The target is a capsid protein from Bacilli, possibly a single domain of it, with this sequence: MLHIEVEKNGINRKLSVMNIQKATVFMTNQMHMDMNLYAPKRQGHLRSDSYARENHIIYTVPYAKAQFRGLIVTKSGKIALIKNYTTPGTGRRWDLRAKSKHINAWRKAFVEGGKL

The starting design is a 65-residue minibinder: MRRRRIALFIFDVLLSLFDENAEAFSESDDEYDDDVDGTFVIPFFNPPELTEILREAAELEEEEE

Predicted structure:
């Protein structure tokens, strides 16, 4: 297991890597918040049961992937399009929707969160 | 100032990796049956990729001279 006992040169590089890892955590948290603005709303379970952890954004409801793709593939191979995006501005690929509006906030969270 | 430019380069690379992973994940890739667990995870990068990104950032700083 890696621990923080480091030499002088190793300290600078370790702190740089750790700062980038921290920056990634802050960026991921900001992205998760912003992406929830565009994720489909069904009583909020898709959003409220989602979370960010380190550099991952996690959706726990069973239909999250289908909503993200905008379609369902059945066991027989049939494709059914998702039609219940009733809230304006929400829809499939809410990561792309959020990026188009919030990329500057993500950049700021990254830089400030990592103290870069 | 120079550190801020490198940080922004790293941000751009990380966001690109996220975009690639989200795009690949949005296909019917791994397990077709997503009715069992329902967990949907989008990772940014793994440790070897971070190391390479930092190395490229350092090279960019040198080459701008």
């Amino acid at each position: 297991m890696l621990h923080i006992e480091v030499e002088k040169n190793g300290i600078n590089r370790k702190l740089s890597v750790m700062n980038i890892q921290k920056a990634t955590v802050f960026m991921t948290n900001q992205m998760h918040m912003d992406m929830n603005l565009y994720a489909p709303k069904r009583q909020g379970h898709l959003r409220s049961d989602s979370y960010a952890r380190e550099n991952h954004i996690i959706y726990t409801v069973p239909y999250a992937k289908a909503q993200f793709r905008g379609l369902i593939v059945t066991k027989s191979g049939k494709i059914a399009l998702i039609k219940n995006y009733t809230t304006p501005g929400t829809g499939r690929r809410w990561d792309l929707r959020a990026k188009s509006k919030h990329i500057n906030a993500w950049r700021k969270a990254f830089v400030e969160g990592g103290k870069l | 100032m120079r550190r801020r430019r490198i940080a922004l380069f790293i941000f751009d690379v990380l966001l690109s990796l996220f975009d690639e992973n989200a795009e690949a994940f949005s296909e019917s890739d791994d397990e077709y049956d997503d009715d069992v667990d329902g967990t949907f995870v989008i990772p940014f990068f793994n440790p070897p990729e971070l190391t390479e990104i930092l190395r490229e950032a350092a090279e960019l700083e040198e080459e701008e001279e």

The binder's first helix lays Ile10, Phe11, Leu14, Leu15 and Phe18 against a largely hydrophobic target surface that includes Met27, Met31, Trp106 and Phe110. Binder residues 40 to 42 form a strand that pairs with the target's Ile57 and Tyr59. Binder Phe44 follows in a loop, and a second helix rests on the target's Val17 and Ile20.

None of these binders has been made or tested, so every structure and binding effect here is a prediction. Each trial makes substitutions in the working design, the best binder so far, and is compared with it.

Can the Arg3→Phe variant out-bind the starting design? No, it is predicted to tie. Near the binder's N-terminus, the arginine only grazes the target's Lys115 and Leu116, whereas the ring packs against target Ile11, Lys14 and Leu116. The added contact brings no clear benefit, so Arg3 stays.

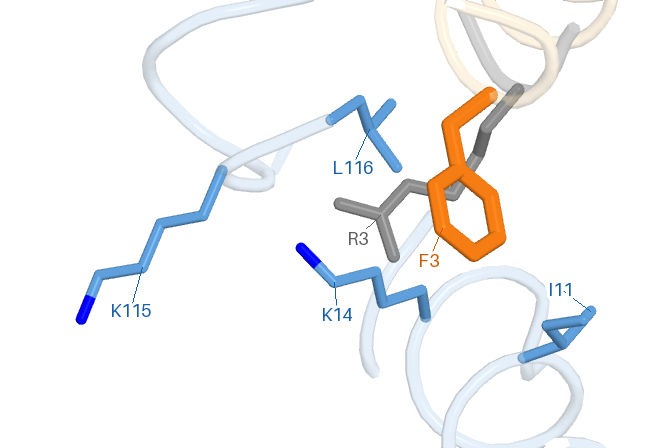
Arg3→Phe beside target Ile11, Lys14, Lys115 and Leu116, with the old side chain gray, the new one orange and the target's residues blue. Only one of the repeated predictions is pictured each time, with dashes for its possible hydrogen bonds; the discussion ignores those that don't recur across predictions.

How does Phe40→Ala affect the favorability of binding? It is essentially unaffected in the model. In the binder's strand, Phe40 makes a backbone hydrogen bond with target Tyr59 and packs on that residue, Ala64, Lys65 and Phe68. Alanine merely brushes Tyr59. Binder Phe25 gains contact with target Phe68, which may compensate. The working design keeps Phe40.

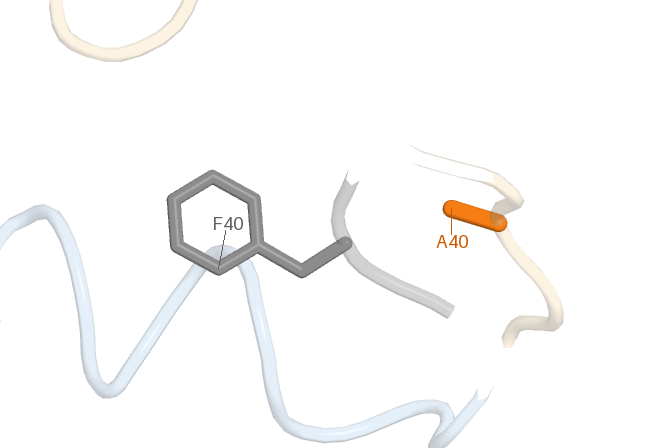
Phe40→Ala, with the old binder laid onto the new pose and no target residue close enough to draw.

In which direction does binding move with Asp37→Asn and Ala58→Arg? Upward: it is predicted to improve, and both are carried forward. Loop position 37 has no steady target contact either way, and Arg58 in the second helix only just reaches target Asn12. Binder Leu50 gains packing on the target's Val17 and Gln21, and binder Leu54 on its Leu15. The helix may seat better, though neither substitution can be credited alone.

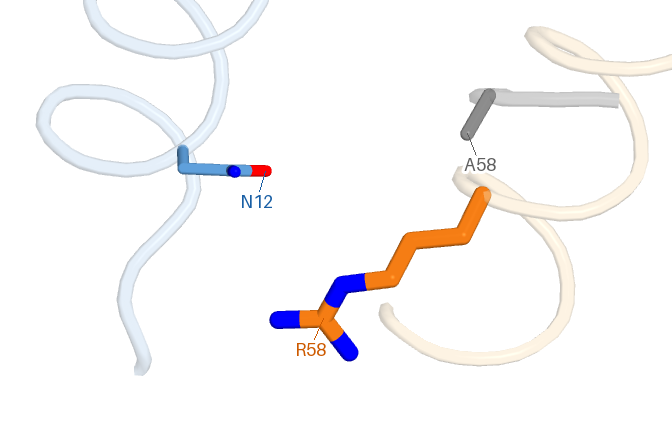
Ala58→Arg beside target Asn12.

Is Phe11→Gln with Leu50→Met an improvement over the working design? No, it is a predicted step backward. Phe11 packs among the target's Met27, Ile103, Trp106, Arg107 and Phe110. Glutamine hydrogen-bonds to Arg107 but loses Met27, Ile103 and Trp106. In the second helix, Met50 keeps target Ile20 while giving up Val17 and Gln21. Polar bonds seem a poor exchange for hydrophobic packing, but either substitution could be responsible.

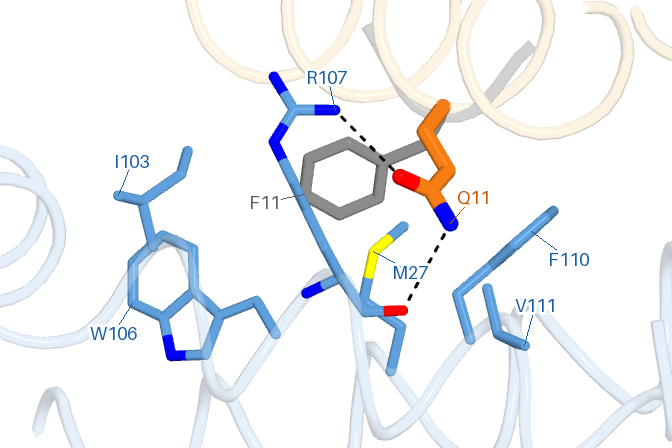
Phe11→Gln among target Met27, Ile103, Trp106, Arg107, Phe110 and Val111.

Can a variant with Leu14→Tyr and Phe45→Tyr out-bind the working design? No, it is predicted to fall far short, and it cannot be placed confidently on the target. Beforehand, Leu14 in the first helix touches target Phe110, and Phe45 in the loop touches target Thr24. A bulky ring may not fit at position 14, but this trial cannot separate the two changes.

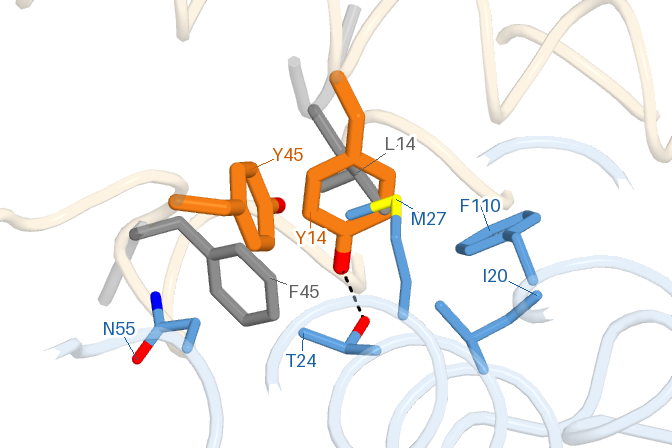
Leu14→Tyr and Phe45→Tyr with target Ile20, Thr24, Met27, Asn55 and Phe110.

What do Ile42→Val and Glu61→Arg do to the favorability of binding? It is predicted to stay about level, and neither is kept. Valine suits a strand and preserves the backbone hydrogen bond to target Ile57, though it no longer reaches Phe68. Arg61 barely meets target Ile11, on which the glutamate packs. These side-chain contacts appear to matter little.

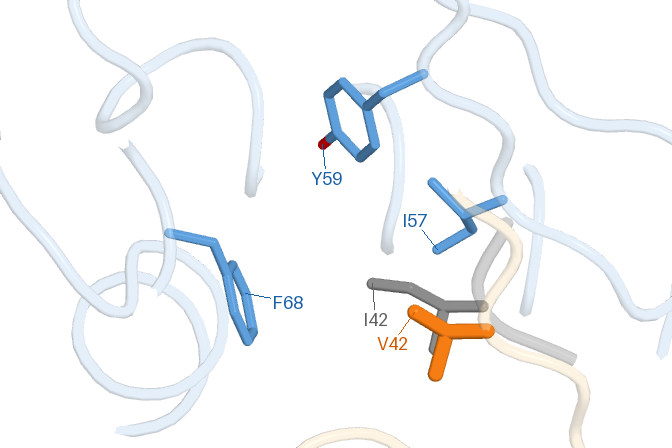
Ile42→Val near target Ile57, Tyr59 and Phe68.

Which way does Arg2→Ile shift binding? Upward, by prediction, and Ile2 joins the working design. The arginine scarcely touches target Glu7, while isoleucine packs on the target's Lys14, Leu15 and Leu116. A branched hydrocarbon suits those leucines and the nonpolar stem of the lysine. This probably outweighs the contacts that binder Arg3, Arg4 and Ile6 lose.

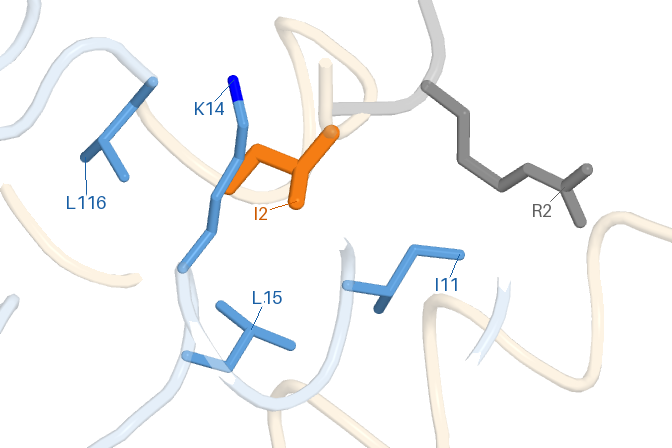
Arg2→Ile with target Ile11, Lys14, Leu15 and Leu116, the old binder laid onto the new pose.

Is Phe45→Tyr by itself an improvement? No, it is on par in the model, and Phe45 stays. Either ring packs on the target's Thr24 and Asn55, and the backbone hydrogen bond to Asn55 survives. Since the hydroxyl is tolerated here, Leu14→Tyr becomes the likelier cause of the earlier pair's large drop.

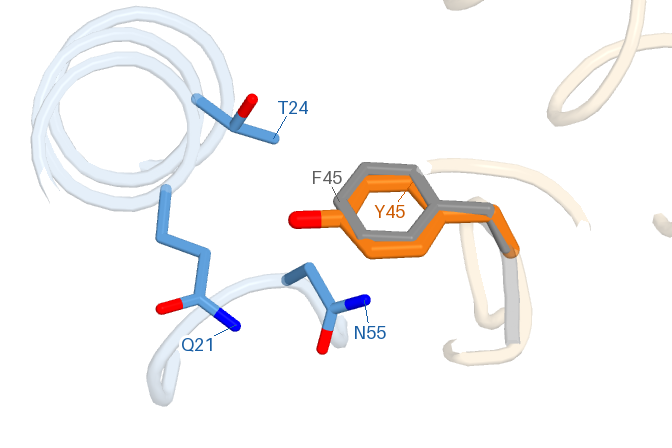
Phe45→Tyr beside target Gln21, Thr24 and Asn55.

Can Ala22→Ser with Ile42→Leu out-bind the working design? No, the pair is predicted to fall short. Ala22 in the first helix packs on target Phe68, whereas serine only skims Phe68, Arg93 and Asp95. Leu42 retains the bond to target Ile57 and the packing on Phe68, although binder Pro43 loses target His56. Serine generally suits a helix less than alanine, and leucine suits a strand less than isoleucine, so both may contribute.

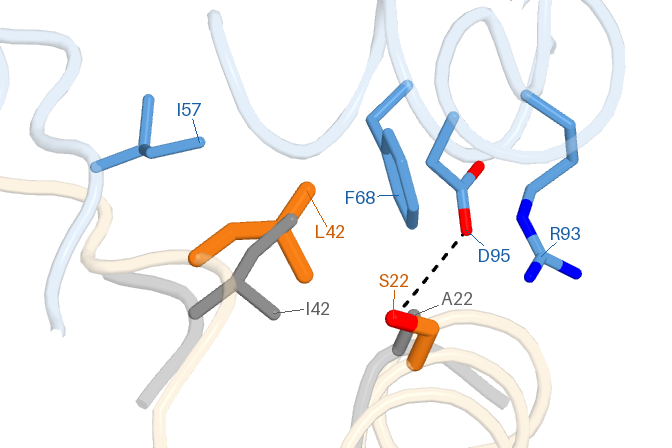
Ile42→Leu and Ala22→Ser with target Ile57, Phe68, Arg93 and Asp95.

How does the favorability of binding respond to Met1→Arg and Ala7→Phe? It is computed to go down. Position 1 loses its faint touch on target Lys14 and Leu116. In the first helix, Ala7 contacts target Leu116, and phenylalanine extends this to Lys14, Leu15, Ile20, Phe110 and Gly114. However, binder Pro43 loses target His56, and binder Leu50 loses target Gln21. The ring may disturb the fit elsewhere, though its effect is not isolated.

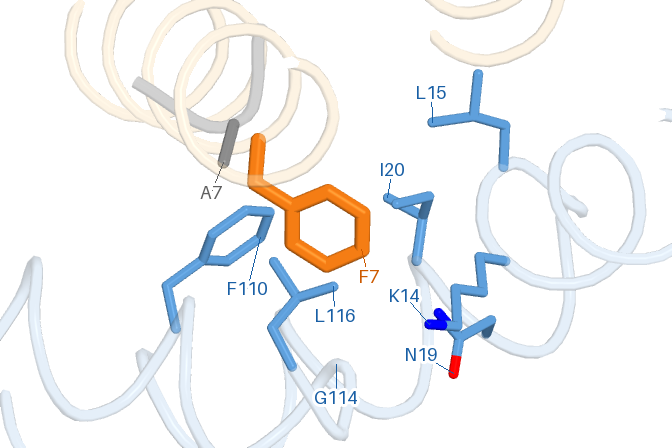
Ala7→Phe among target Lys14, Leu15, Asn19, Ile20, Phe110, Gly114 and Leu116.

In which direction do Leu15→Phe and Phe45→Arg take binding? Sharply downward in the prediction, with no reliable pose. Binder Leu15 normally nestles among the target's Met27, Lys99, Ile103 and Trp106, where a rigid ring might be crowded. Arginine at 45 also puts a charge in place of the ring that lies on target Thr24 and Asn55. Either could be the cause.

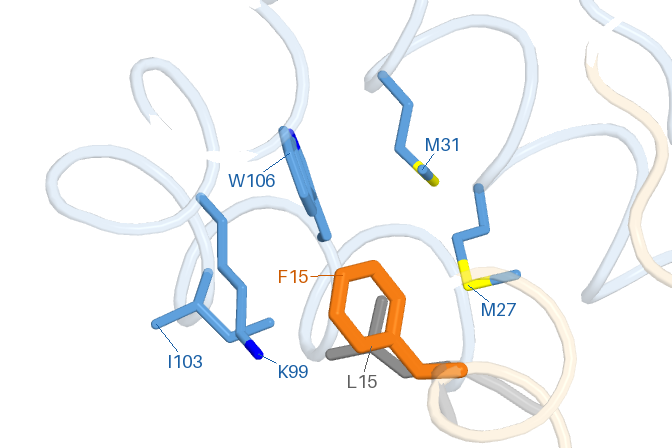
Leu15→Phe among target Met27, Met31, Lys99, Ile103 and Trp106.

Does Leu14→Thr with Phe40→Tyr improve on the working design? No, predicted binding takes a step back. Thr14 still touches target Phe110, but is more polar and less suited to a helix. Tyr40 keeps its backbone bond to target Tyr59 and its contact with Lys65, while trading packing on Tyr59, Ala64 and Phe68 for Pro62. Binder Ser26 and Phe45 also lose backbone hydrogen bonds to the target. The cost cannot be assigned to one substitution.

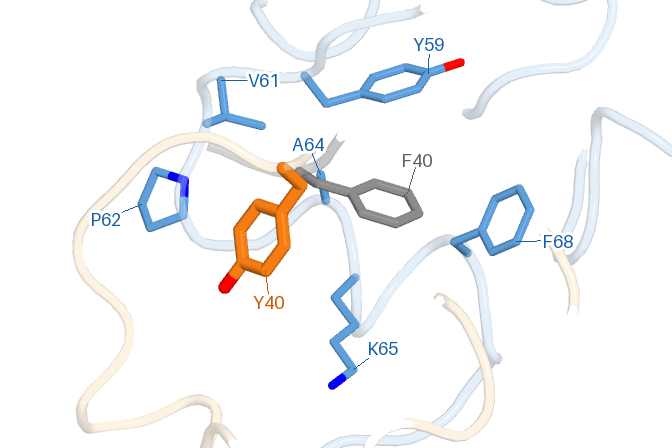
Phe40→Tyr with target Tyr59, Val61, Pro62, Ala64, Lys65 and Phe68.

Can the variant with Ser28→Gly and Thr39→Pro out-bind the working design? Yes, it is predicted to, and both are adopted. Gly28 gives up the serine's hydrogen bonds to target Lys65 and Arg69. Pro39, like threonine, only brushes target Ile58 and Tyr59. Binder Glu31 gains target Ile72, while binder Phe45 loses target Asn55. These contacts do not explain the gain. Glycine may free the loop to turn, or proline may stiffen the approach to the strand.

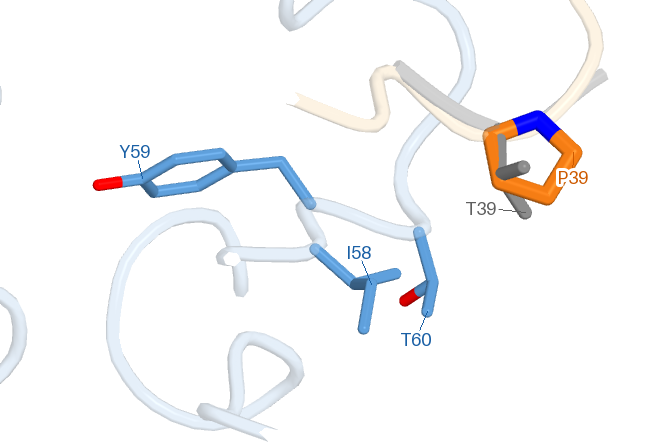
Thr39→Pro beside target Ile58, Tyr59 and Thr60.

How is the favorability of binding affected by Ile10→Tyr and Phe44→Asp? The computed favorability drops steeply, and the pose shifts. Tyr10 keeps the isoleucine's contacts with target Ile20 and Phe110. Phe44 packs on the target's Thr24, Met27, Thr28, Met31 and Asn55, but aspartate offers only a hydrogen bond to Asn55. A charge on this largely nonpolar patch is the likelier problem, although Tyr10 may share the blame.

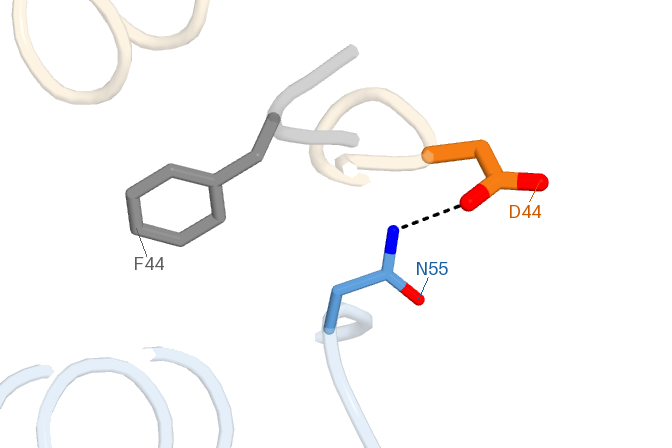
Phe44→Asp beside target Asn55, with the old binder laid onto the new pose.

Which way does binding move with Phe18→Tyr? Downward: it is predicted to deteriorate. From the first helix, Phe18 packs on the target's Met31, Met35 and Ile57. Tyrosine keeps Met31 and hydrogen-bonds to target Asp95, but leaves Met35 and Ile57. The hydroxyl seems to draw the ring away from hydrophobic partners that are worth more than the new bond.

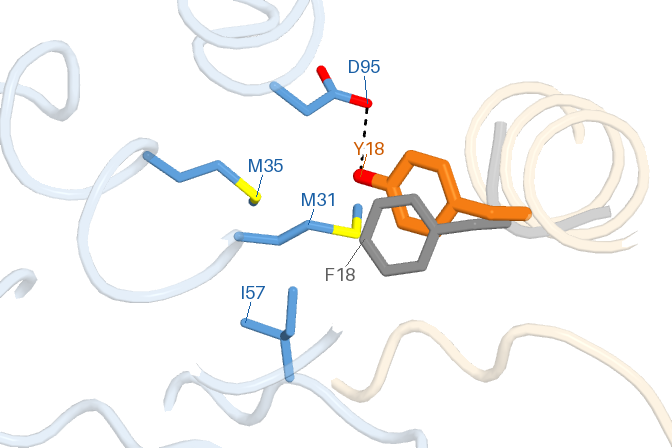
Phe18→Tyr with target Met31, Met35, Ile57 and Asp95.

Is Leu54→Val an improvement over the working design? Yes, a predicted improvement, and it is kept. Valine retains the target's Val17 and Ile20 and exchanges target Leu15 for Ser16. Binder Arg58 gains a hydrogen bond to the backbone of target Asn12, and binder Ile6 and Phe45 regain packing. The shorter side chain may let the second helix settle closer.

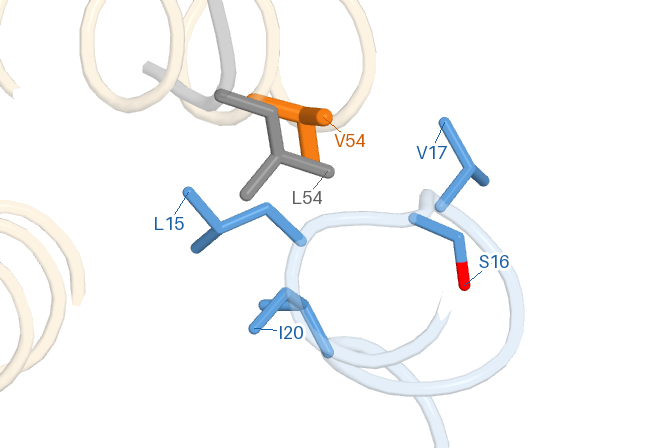
Leu54→Val beside target Leu15, Ser16, Val17 and Ile20.

Can Leu15→Met with Ser26→Glu out-bind the working design? No, in the model it falls far short. Binder Met15 keeps the target's Met27, Ile103 and Trp106 but loses Lys99. At the end of the first helix, Ser26 packs on target Phe68 and makes a backbone hydrogen bond to Arg69. Glutamate abandons both for salt bridges with target Arg92 and Arg93. Exposed salt bridges may not repay the lost fit, but the two substitutions' shares are unknown.

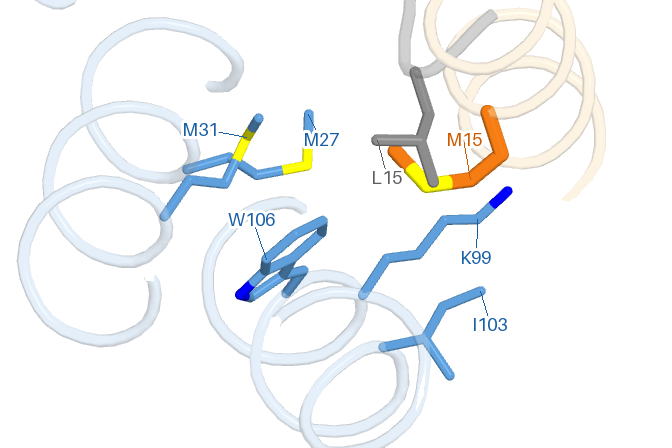
Leu15→Met among target Met27, Met31, Lys99, Ile103 and Trp106.

What happens to the favorability of binding with Phe40→Ala and Phe44→Val? It is expected to go down. Both positions keep their backbone hydrogen bonds. Ala40 loses the target's Ala64, Lys65 and Phe68, and Val44 loses its Thr24, Met27 and Met31. Because Phe40→Ala alone was neutral in the starting design, the missing ring at 44 is the stronger suspect.

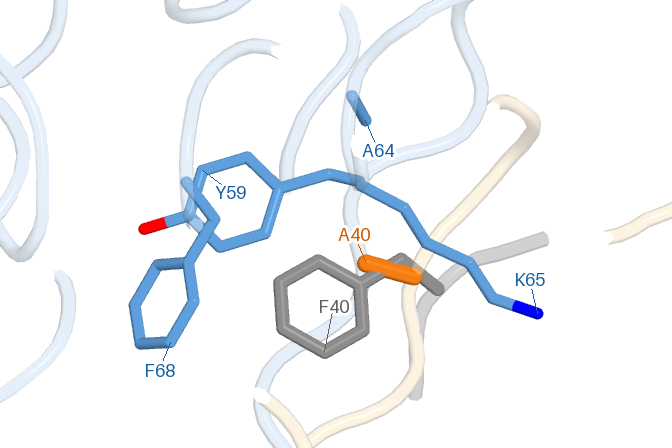
Phe40→Ala with target Tyr59, Ala64, Lys65 and Phe68.

In which direction does Arg3→Phe move binding in the present working design? Steeply downward, according to the prediction. Arg3 now has no steady target contact. The ring packs on target Lys14 and Leu116, while binder Arg58 loses target Leu15. Those changes do not account for so large a drop. The same substitution tied earlier, so its effect seems to depend on context, perhaps because binder Ile2 now uses the same patch.

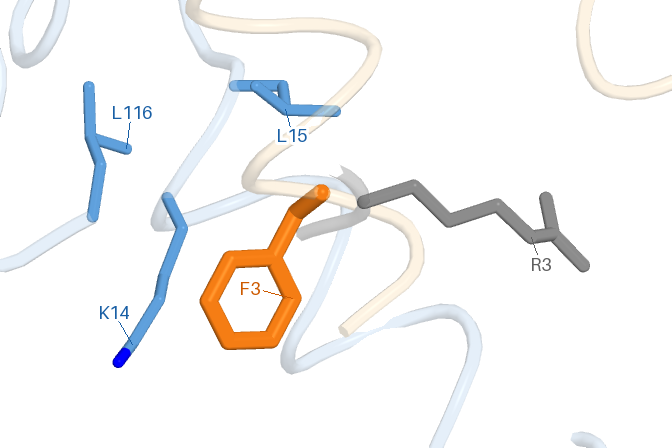
Arg3→Phe beside target Lys14, Leu15 and Leu116.

The best design overall carries Arg2→Ile, Ser28→Gly, Asp37→Asn, Thr39→Pro, Leu54→Val and Ala58→Arg. It is predicted to bind far better than the start, with a confidently modelled interface. Its sequence is: MIRRRIALFIFDVLLSLFDENAEAFSEGDDEYDDDVNGPFVIPFFNPPELTEIVREARELEEEEE

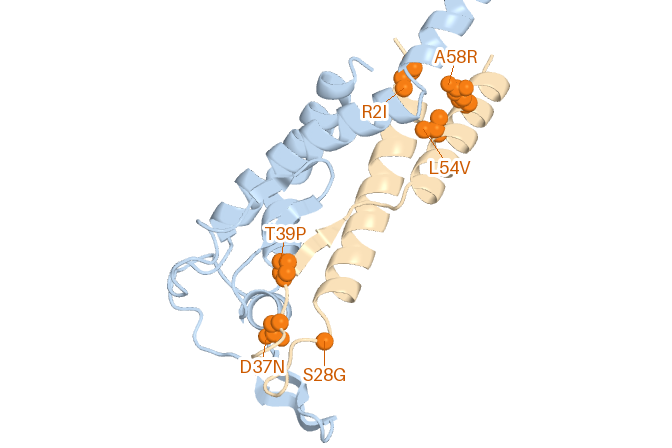
The whole final complex, with the target pale blue, the binder pale orange and the side chains that differ from the start as orange spheres.

For this target, the predictions favor a hydrophobic core of binder Phe11, Leu14, Leu15, Phe18 and Phe44, set against the target's Met27, Met31, Met35, Ile103, Trp106 and Phe110. The preference for phenylalanine over tyrosine at 18 is shown directly, while the others are inferred from paired substitutions. The binder's strand should keep its backbone pairing with target Ile57 and Tyr59, though side chains at 40 and 42 have some latitude, and position 45 accepts either phenylalanine or tyrosine.

At the edges, the predictions favor isoleucine at binder position 2 and the compact valine at 54. They also favor Asn37 with Arg58, and Gly28 with Pro39, each supported only as a pair. They argue against trading core packing for hydrogen bonds or salt bridges, against bulky rings at 14 and perhaps at 7 and 15, and against phenylalanine at 3 in the final design.